# Changing a nanobody against a chalcone isomerase domain-containing protein

The target is a chalcone isomerase domain-containing protein from unclassified Xanthomonadaceae.

Target sequence: MKNRITSITLTALLAVSANCHAQAQQIPTSQRQANAQLALSFDGKRYLHRYSKNGQHEFTPAGQEDLQRWQEMMTLVVNQDFDTEKTRRWAEAMAAGYKERGMLIQADQPPGGEYRMLGVLGAPGVIEVNFVRVMPYGSAAMAVMVQRRFYGEDGRQMADWVRDNTPRISGLLVDWQPPSQSAVAALPESP

Starting nanobody, numbered sequentially rather than by an antibody scheme: QVQLVESGGGLVQAGGSLRLSCAASGSIGALNTMGWYRQAPGKQRELVAAINVFDEIEYADSVKGRFTISRDNAKNTVYLQMNSLKPGDTAVYYCNLRLKTYYSKTDYWGQGTQVTVSS

Predicted complex (target, then binder):
Amino acid sequence: MKNRITSITLTALLAVSANCHAQAQQIPTSQRQANAQLALSFDGKRYLHRYSKNGQHEFTPAGQEDLQRWQEMMTLVVNQDFDTEKTRRWAEAMAAGYKERGMLIQADQPPGGEYRMLGVLGAPGVIEVNFVRVMPYGSAAMAVMVQRRFYGEDGRQMADWVRDNTPRISGLLVDWQPPSQSAVAALPESP
Amino acid sequence: QVQLVESGGGLVQAGGSLRLSCAASGSIGALNTMGWYRQAPGKQRELVAAINVFDEIEYADSVKGRFTISRDNAKNTVYLQMNSLKPGDTAVYYCNLRLKTYYSKTDYWGQGTQVTVSS
Repeated sequence: MKNRITSITLTALLAVSANCHAQAQQIPTSQRQANAQLALSFDGKRYLHRYSKNGQHEFTPAGQEDLQRWQEMMTLVVNQDFDTEKTRRWAEAMAAGYKERGMLIQADQPPGGEYRMLGVLGAPGVIEVNFVRVMPYGSAAMAVMVQRRFYGEDGRQMADWVRDNTPRISGLLVDWQPPSQSAVAALPESP
Repeated sequence: QVQLVESGGGLVQAGGSLRLSCAASGSIGALNTMGWYRQAPGKQRELVAAINVFDEIEYADSVKGRFTISRDNAKNTVYLQMNSLKPGDTAVYYCNLRLKTYYSKTDYWGQGTQVTVSS
């Protein structure tokens, strides 16, 4: 099933498999078409909506519409009815998944029920660097993932990029503000 | 197809030093960890030191402060500087490369190099 790997982020596979019972939120198609579609802002760039299913929402900059060949992505995963304990278990399972299937470079639990991590996953010909922030989101929990892919078999470019950019990206992610639940709920479901 | 070539073992008196090196060639992958394991007669192979592509290092407790691992990414070579050697460090030392993907972990091993520490 190689084509499914290139159409979903490696880290989103961890988030779903780790402890996620993401509920599909259905919004009438006509209602979604009538509203301005949510875009995310991060690091001076706009990320446009590309895919939503079962609480997972994927966004890439203009010019990166091919979800099999993107370089920069933001992914939101929203788990409904997640209390503090479920959120903790989810974050811990993601960190364990990075350790098991890749590399967990940083992990942190600041005050306020948040969890942050930097994890790296690989597959043939691709490496995915993932800055993750898991946070309370009303009665739900949200994971926001700022993601970068490097294609090829040589990890030196990726390792250099991680060293050079981690302090800046991590700092920006700490200050990033999630969209409203209604804006996320209005995103169109993918087939 | 990864090939690992170790060198630098030998016989040394207690308190002495040795430097092991291991050069990797072939399809070593981007997300790898290289390191050293050792096996004394009648014992299981155990981790000595490991270093990943981000220069994160793990040491066995028994060698901390005495052994130093380092990595030359341009040459795909890992080194183990072993100082203050003890007779208990006597073992065959194996170079290891672990390649992880989301779907699999693969370990590659060198043929081993003998380190003998005389009392």

All structures and outcomes here are computed predictions, so experiments might show something different.

## E56M

In the binder's CDR2, E56 rests against target I105. Is a change to methionine worth making?

Prediction: Probably, yes; a gain in binding is expected. M56 meets the same I105, and an uncharged, greasy side chain likely suits that hydrophobic neighbour better than a carboxylate does. This mutant becomes the template, the design on which further changes are made and against which they are judged.

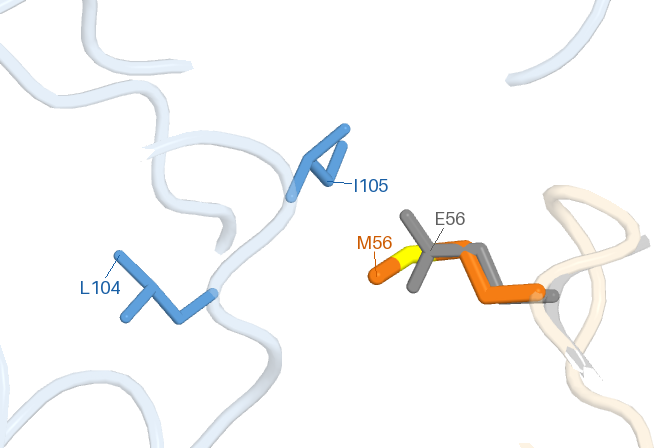
E56M beside target L104 and I105, with the old side chain gray, the new one orange and target residues blue. Only one of the repeated predictions is pictured each time, with dashes for its possible hydrogen bonds; only those that persist from model to model count as bonds in the text.

## D107N

Binder D107, in CDR3, has no lasting contact with the target. Does changing it to neutral asparagine disrupt the association?

Prediction: No, the modelled association is essentially unaffected. N107 also stays clear of the target, which may be why its charge matters little. Elsewhere, binder framework residue N73 comes against target R156, but the template stays as it is.

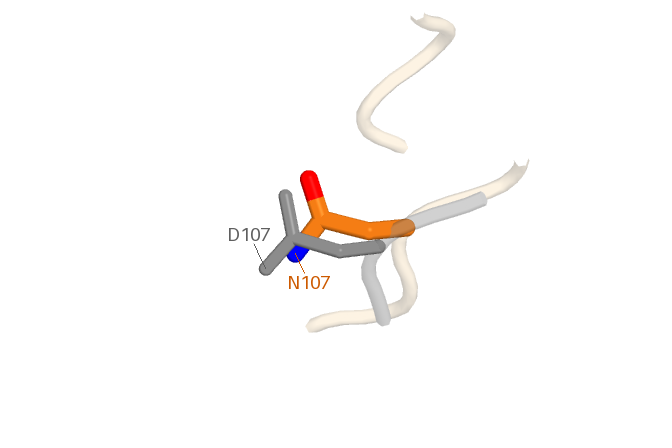
D107N, with no target residue near enough to draw.

## R98E

Binder R98, also in CDR3, likewise lacks a steady partner on the target. Would reversing its charge with glutamate tighten or loosen the grip?

Prediction: Likely neither. E98 finds no partner either, so the target appears indifferent to this charge. The change is not kept.

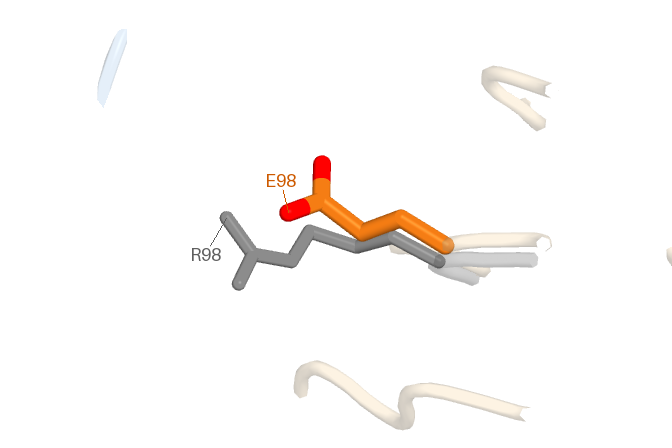
R98E, with no target residue within drawing distance.

## M56E and R98L

Binder M56, which touches target I105, returns to glutamate, while the non-contacting R98 becomes leucine. Is this mutant a weaker or stronger partner?

Prediction: Weaker, it appears. E56 only grazes I105, and L98 makes no steady contact. The reversal at 56 is the likelier cause, since methionine already outperforms glutamate as a single change. The template keeps M56 and R98.

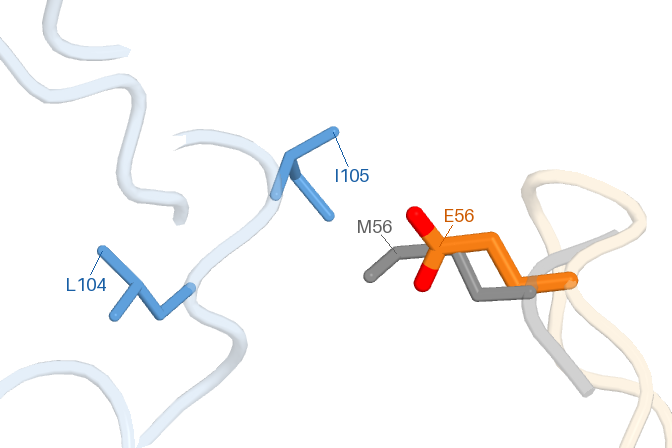
M56E next to target L104 and I105.

## K100T

In CDR3, binder K100 hydrogen-bonds to the backbone of target K99 and G102 and lies against R101 and G102. Does threonine here make the binder stick better?

Prediction: Yes, computed binding improves. T100 gives up those hydrogen bonds but still touches G102, and binder Y102 gains a backbone-to-backbone hydrogen bond with target R101. The shorter side chain may let the loop settle against the target's main chain. T100 joins M56 in the template.

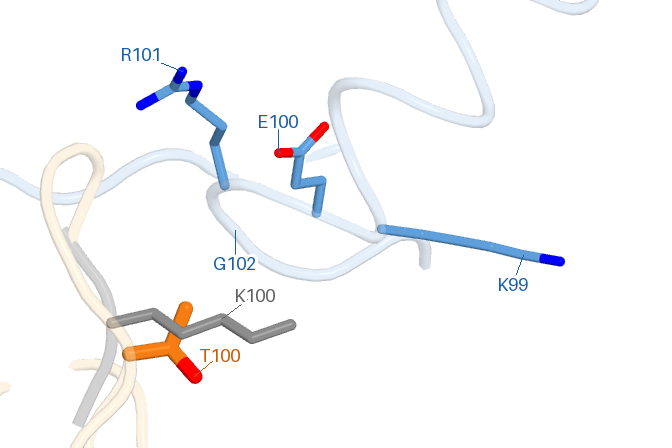
K100T alongside target K99, E100, R101 and G102.

## Y102T

Binder Y102, in CDR3, nestles against target L10, R101 and L121, while its backbone hydrogen-bonds to R101 and G122. Is threonine worth trying here?

Prediction: Probably not; binding is expected to fall. T102 keeps the backbone pairing and adds a hydrogen bond to the G122 backbone, but no longer reaches the leucines. The added bond apparently cannot repay the lost hydrophobic contact, and Y102 stays.

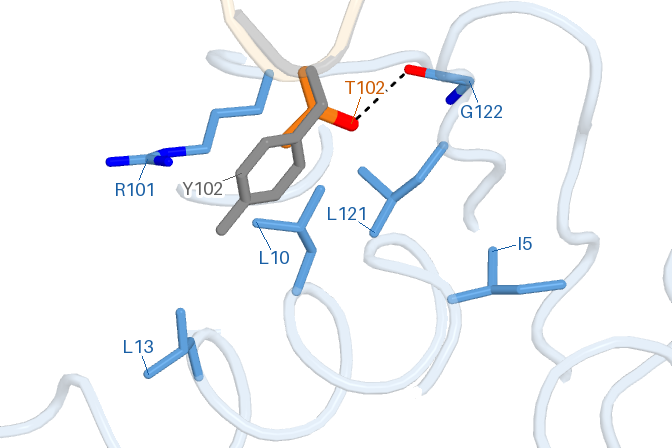
Y102T among target I5, L10, L13, R101, L121 and G122.

## T100G and Y102D

Binder T100 touches target G102, and binder Y102 lies against L10, R101 and L121. Does changing them to glycine and aspartate disrupt the association?

Prediction: Yes, the modelled association is severely disrupted. G100 merely brushes R101 and G102. D102 holds on to R101 but loses the leucines and the bond to G122. A looser loop and a charge beside hydrophobic residues could both contribute. Neither change is kept.

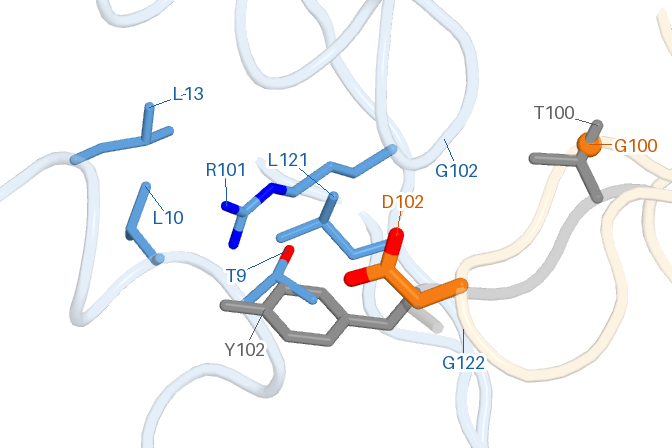
T100G and Y102D near target L10, L13, R101, G102, L121 and G122.

## Y102M

Methionine now replaces binder Y102, the tyrosine that meets target L10, R101 and L121. Would this tighten or loosen the grip?

Prediction: Neither, most likely. M102 touches target L10, L13 and L121 and preserves the backbone pairing with R101 and G122. This suggests that the position needs hydrophobic reach more than an aromatic ring. The template retains tyrosine.

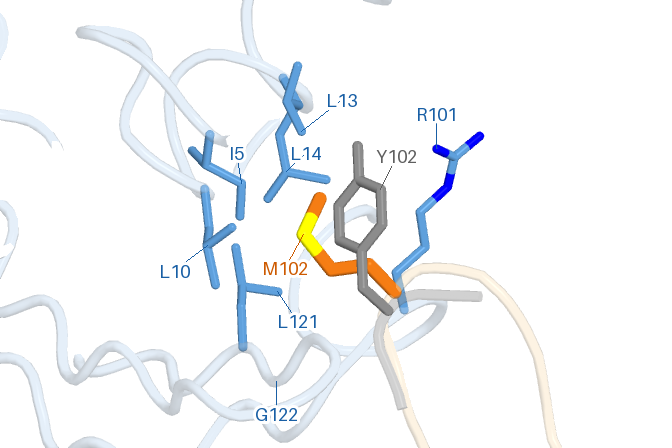
Y102M with target L10, L13, L14, R101, L121 and G122.

## A30V and L31Y

In CDR1, binder A30 touches target I127, and binder L31 sits on the strand residues M103, V120 and L121. With the larger valine and tyrosine, is the mutant a weaker or stronger partner?

Prediction: Much weaker, it appears. V30 reaches target I127, E153 and G155. Y31 meets M103, V120, G122, I127 and M158 and hydrogen-bonds to the G122 backbone, but leaves L121. The wider contacts do not explain the loss, though crowding might. The template is unchanged.

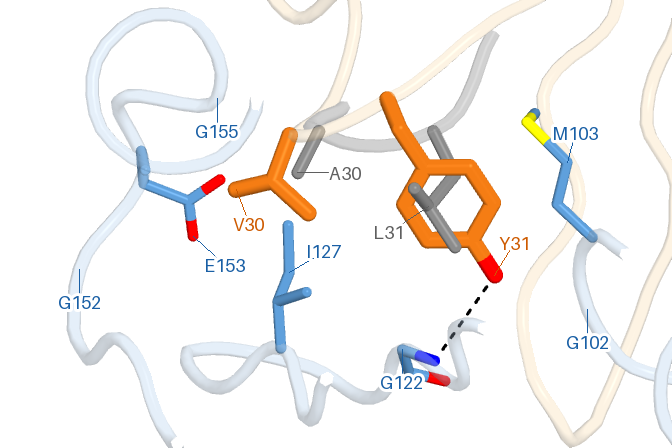
A30V and L31Y amid target M103, G122, I127, E153 and G155.

## G29I and Y102W

Binder G29, in CDR1, just skims target E153, while binder Y102 contacts L10, R101 and L121. Do isoleucine at 29 and tryptophan at 102 make the binder stick better?

Prediction: No, computed binding worsens. I29 has no stable contact. W102 keeps its backbone bonds but lies against target I5 and T9 instead of the leucines. The larger ring may fit poorly, or CDR1 may miss its flexible glycine. Both changes are dropped.

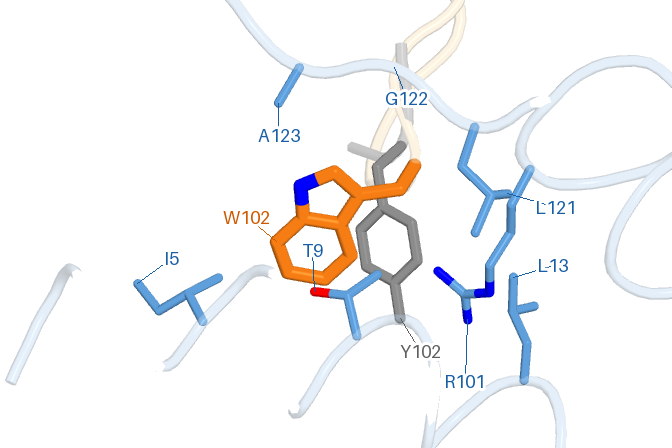
Y102W near target I5, T9, L13, R101, L121 and G122.

## L31Y and Y102N

Binder L31 contacts target M103, V120 and L121, and binder Y102 contacts L10, R101 and L121. Is it worth pairing tyrosine at 31 with asparagine at 102?

Prediction: Probably not; binding is expected to fall sharply. The mutant cannot be placed reliably on the target, so no contacts explain the result. Disturbing both hydrophobic contact points at once is a plausible cause. The template stands.

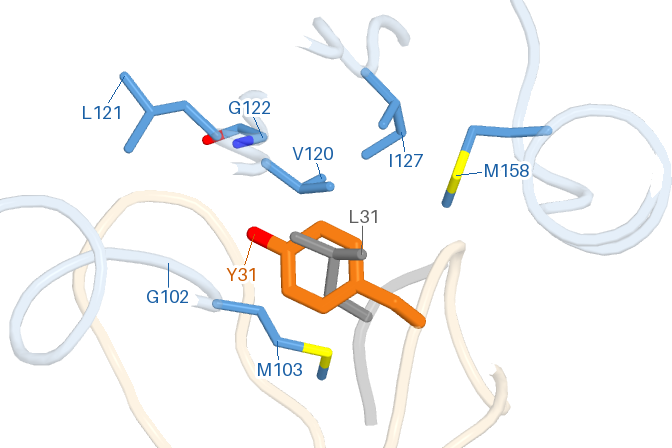
L31Y with target M103, V120, L121, G122, I127 and M158.

## L31T

Binder L31, seated on target M103, V120 and L121, now changes alone. Does threonine disrupt the association?

Prediction: Yes, the modelled association suffers greatly. T31 makes only glancing contact with M103, V120 and I127. Binder V53 and T100 gain contacts with target M103 and R101, respectively, without making up the loss. Threonine is probably too short and polar for this patch, so L31 remains.

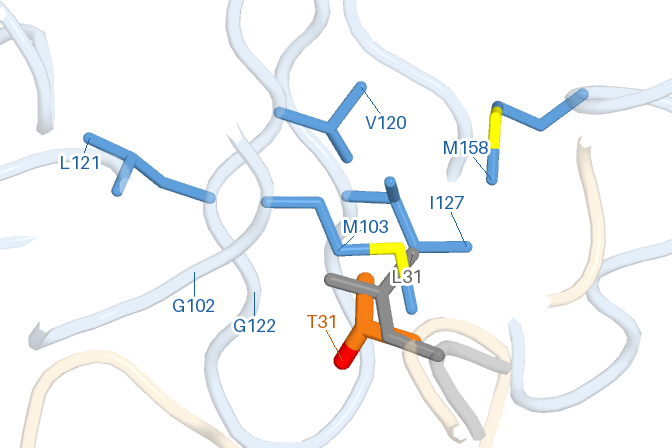
L31T facing target M103, V120, L121 and I127.

## V53I and Y102M

Binder V53, in CDR2, scarcely reaches target M103 and A159, while binder Y102 rests on L10, R101 and L121. Would isoleucine at 53 with methionine at 102 tighten or loosen the grip?

Prediction: Tighten it. I53 settles against G155, R156 and A159 on a target helix, M102 meets L10, L13 and L121, and binder A30 gains a backbone-to-backbone hydrogen bond with target E153. Because Y102M alone makes little difference on the same template, isoleucine's extra reach probably supplies the gain. Both changes enter the template.

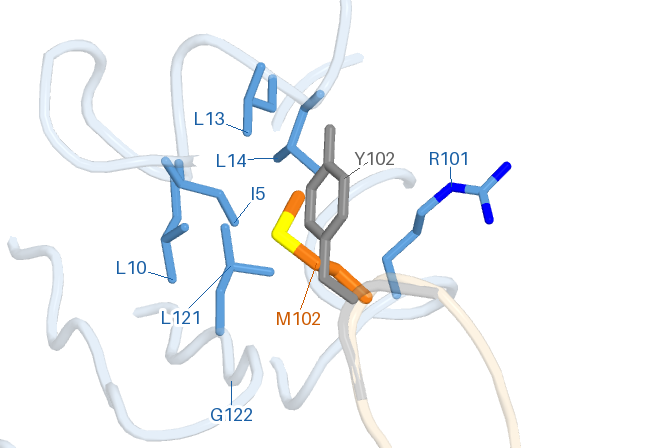
Y102M beside target L10, L13, L14, R101, L121 and G122.

## A30V

Binder A30 touches target I127 and now pairs with the backbone of E153. Is the valine mutant a weaker or stronger partner?

Prediction: Weaker, it seems. V30 contacts I127, E153 and G155 but loses the backbone bond, and binder N73 and A74 lose their hold on target R156. The branched side chain may prop the surfaces apart. Alanine stays.

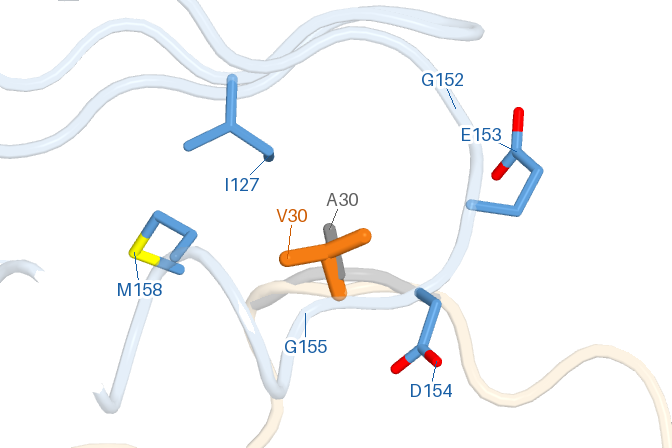
A30V among target I127, E153, G155 and M158.

## I53V and T100K

Binder I53 lies against target G155, R156 and A159, and binder T100 against G102. Does restoring the original valine and lysine make the binder stick better?

Prediction: No, computed binding is far worse. V53 only brushes M103 and A159, although K100 regains its bonds to K99 and G102. Binder A30, A74 and K105 lose hydrogen bonds to target E153, R156 and E100, respectively. Earlier mutants suggest that both reversals contribute, and neither is adopted.

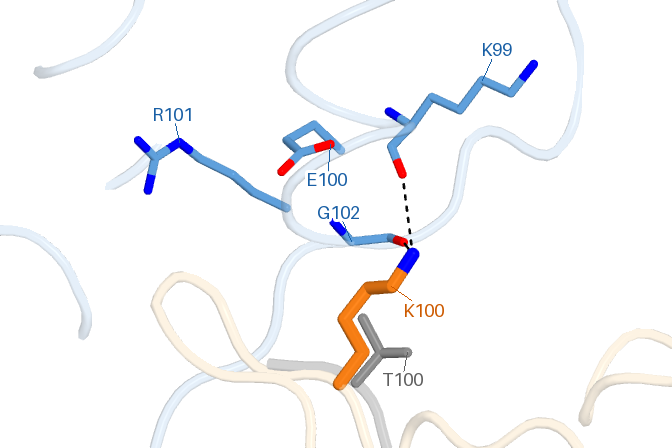
T100K alongside target K99, E100, R101 and G102.

## N52H and I53T

In CDR2, binder N52 touches target M103, and binder I53 touches G155, R156 and A159. Are histidine at 52 and threonine at 53 worthwhile?

Prediction: Probably not; a large loss of binding is expected. H52 hardly meets M103, and T53 leaves the helix for M103. Binder A30 loses its bond to target E153, while binder M56 and N73 part from I105 and R156. CDR2 may be shifting, though neither change can be singled out. The template is retained.

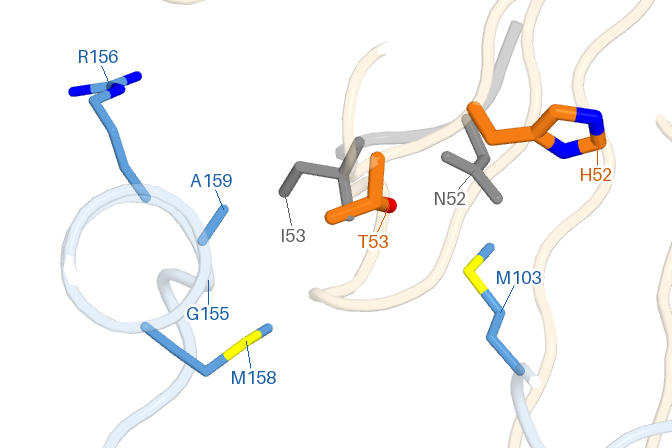
N52H and I53T near target M103, G155, R156, M158 and A159.

## I53Q

Binder I53, against target G155, R156 and A159, now changes alone to glutamine. Does this disrupt the association?

Prediction: Yes, the modelled association weakens. Q53 touches M103 and A159 but misses G155 and R156. Binder A30 again loses its bond to target E153, and binder N73 its contact with R156. A flexible polar chain seems a poor substitute for isoleucine's hydrophobic shape, so I53 stays.

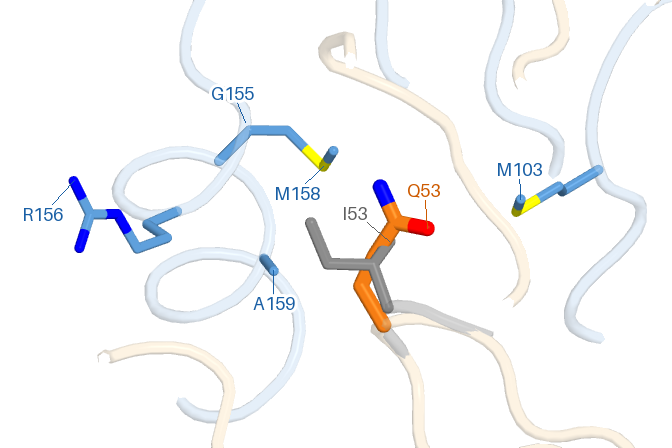
I53Q with target M103, G155, R156, M158 and A159.

## The design with V53I, E56M, K100T and Y102M

The best design overall carries these four changes. It is predicted to bind far better than the starting nanobody, and its interface is modelled with confidence.

Final sequence: QVQLVESGGGLVQAGGSLRLSCAASGSIGALNTMGWYRQAPGKQRELVAAINIFDMIEYADSVKGRFTISRDNAKNTVYLQMNSLKPGDTAVYYCNLRLTTMYSKTDYWGQGTQVTVSS

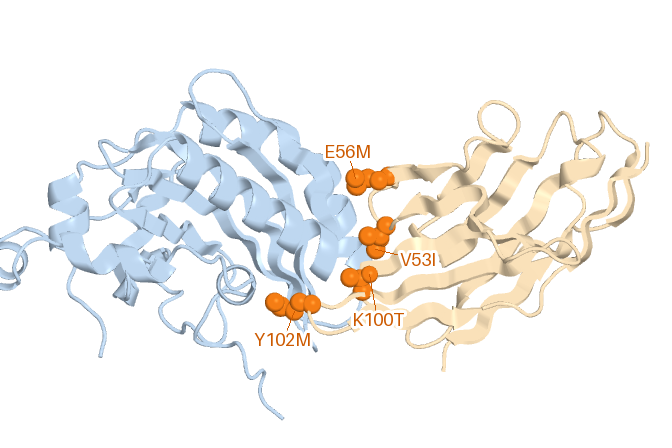
The whole final complex, with the target pale blue, the binder pale orange and side chains that differ from the start as orange spheres.

## What this target wants from a binder

The predictions favor well-fitted hydrophobic side chains supported by backbone hydrogen bonds. In CDR1, that means a small alanine at 30, whose backbone can pair with target E153, and leucine at 31 against target M103, V120 and L121. In CDR2, they favor isoleucine at 53 against the target helix and methionine at 56 beside target I105. Binder F54 spans the target's strands and helix, from M103 to V162, although no mutant tests it.

In CDR3, threonine is preferred to lysine at 100. Either tyrosine or methionine serves at 102, reaching target L10 and L121 while the backbone pairs with R101 and G122.

The predictions argue against short polar residues at binder positions 31 and 102, polar replacements at 53, glutamate at 56 and added bulk in CDR1, even where that bulk adds contacts. Altering the charge at 98 or 107, which have no steady target contact, brings no expected benefit.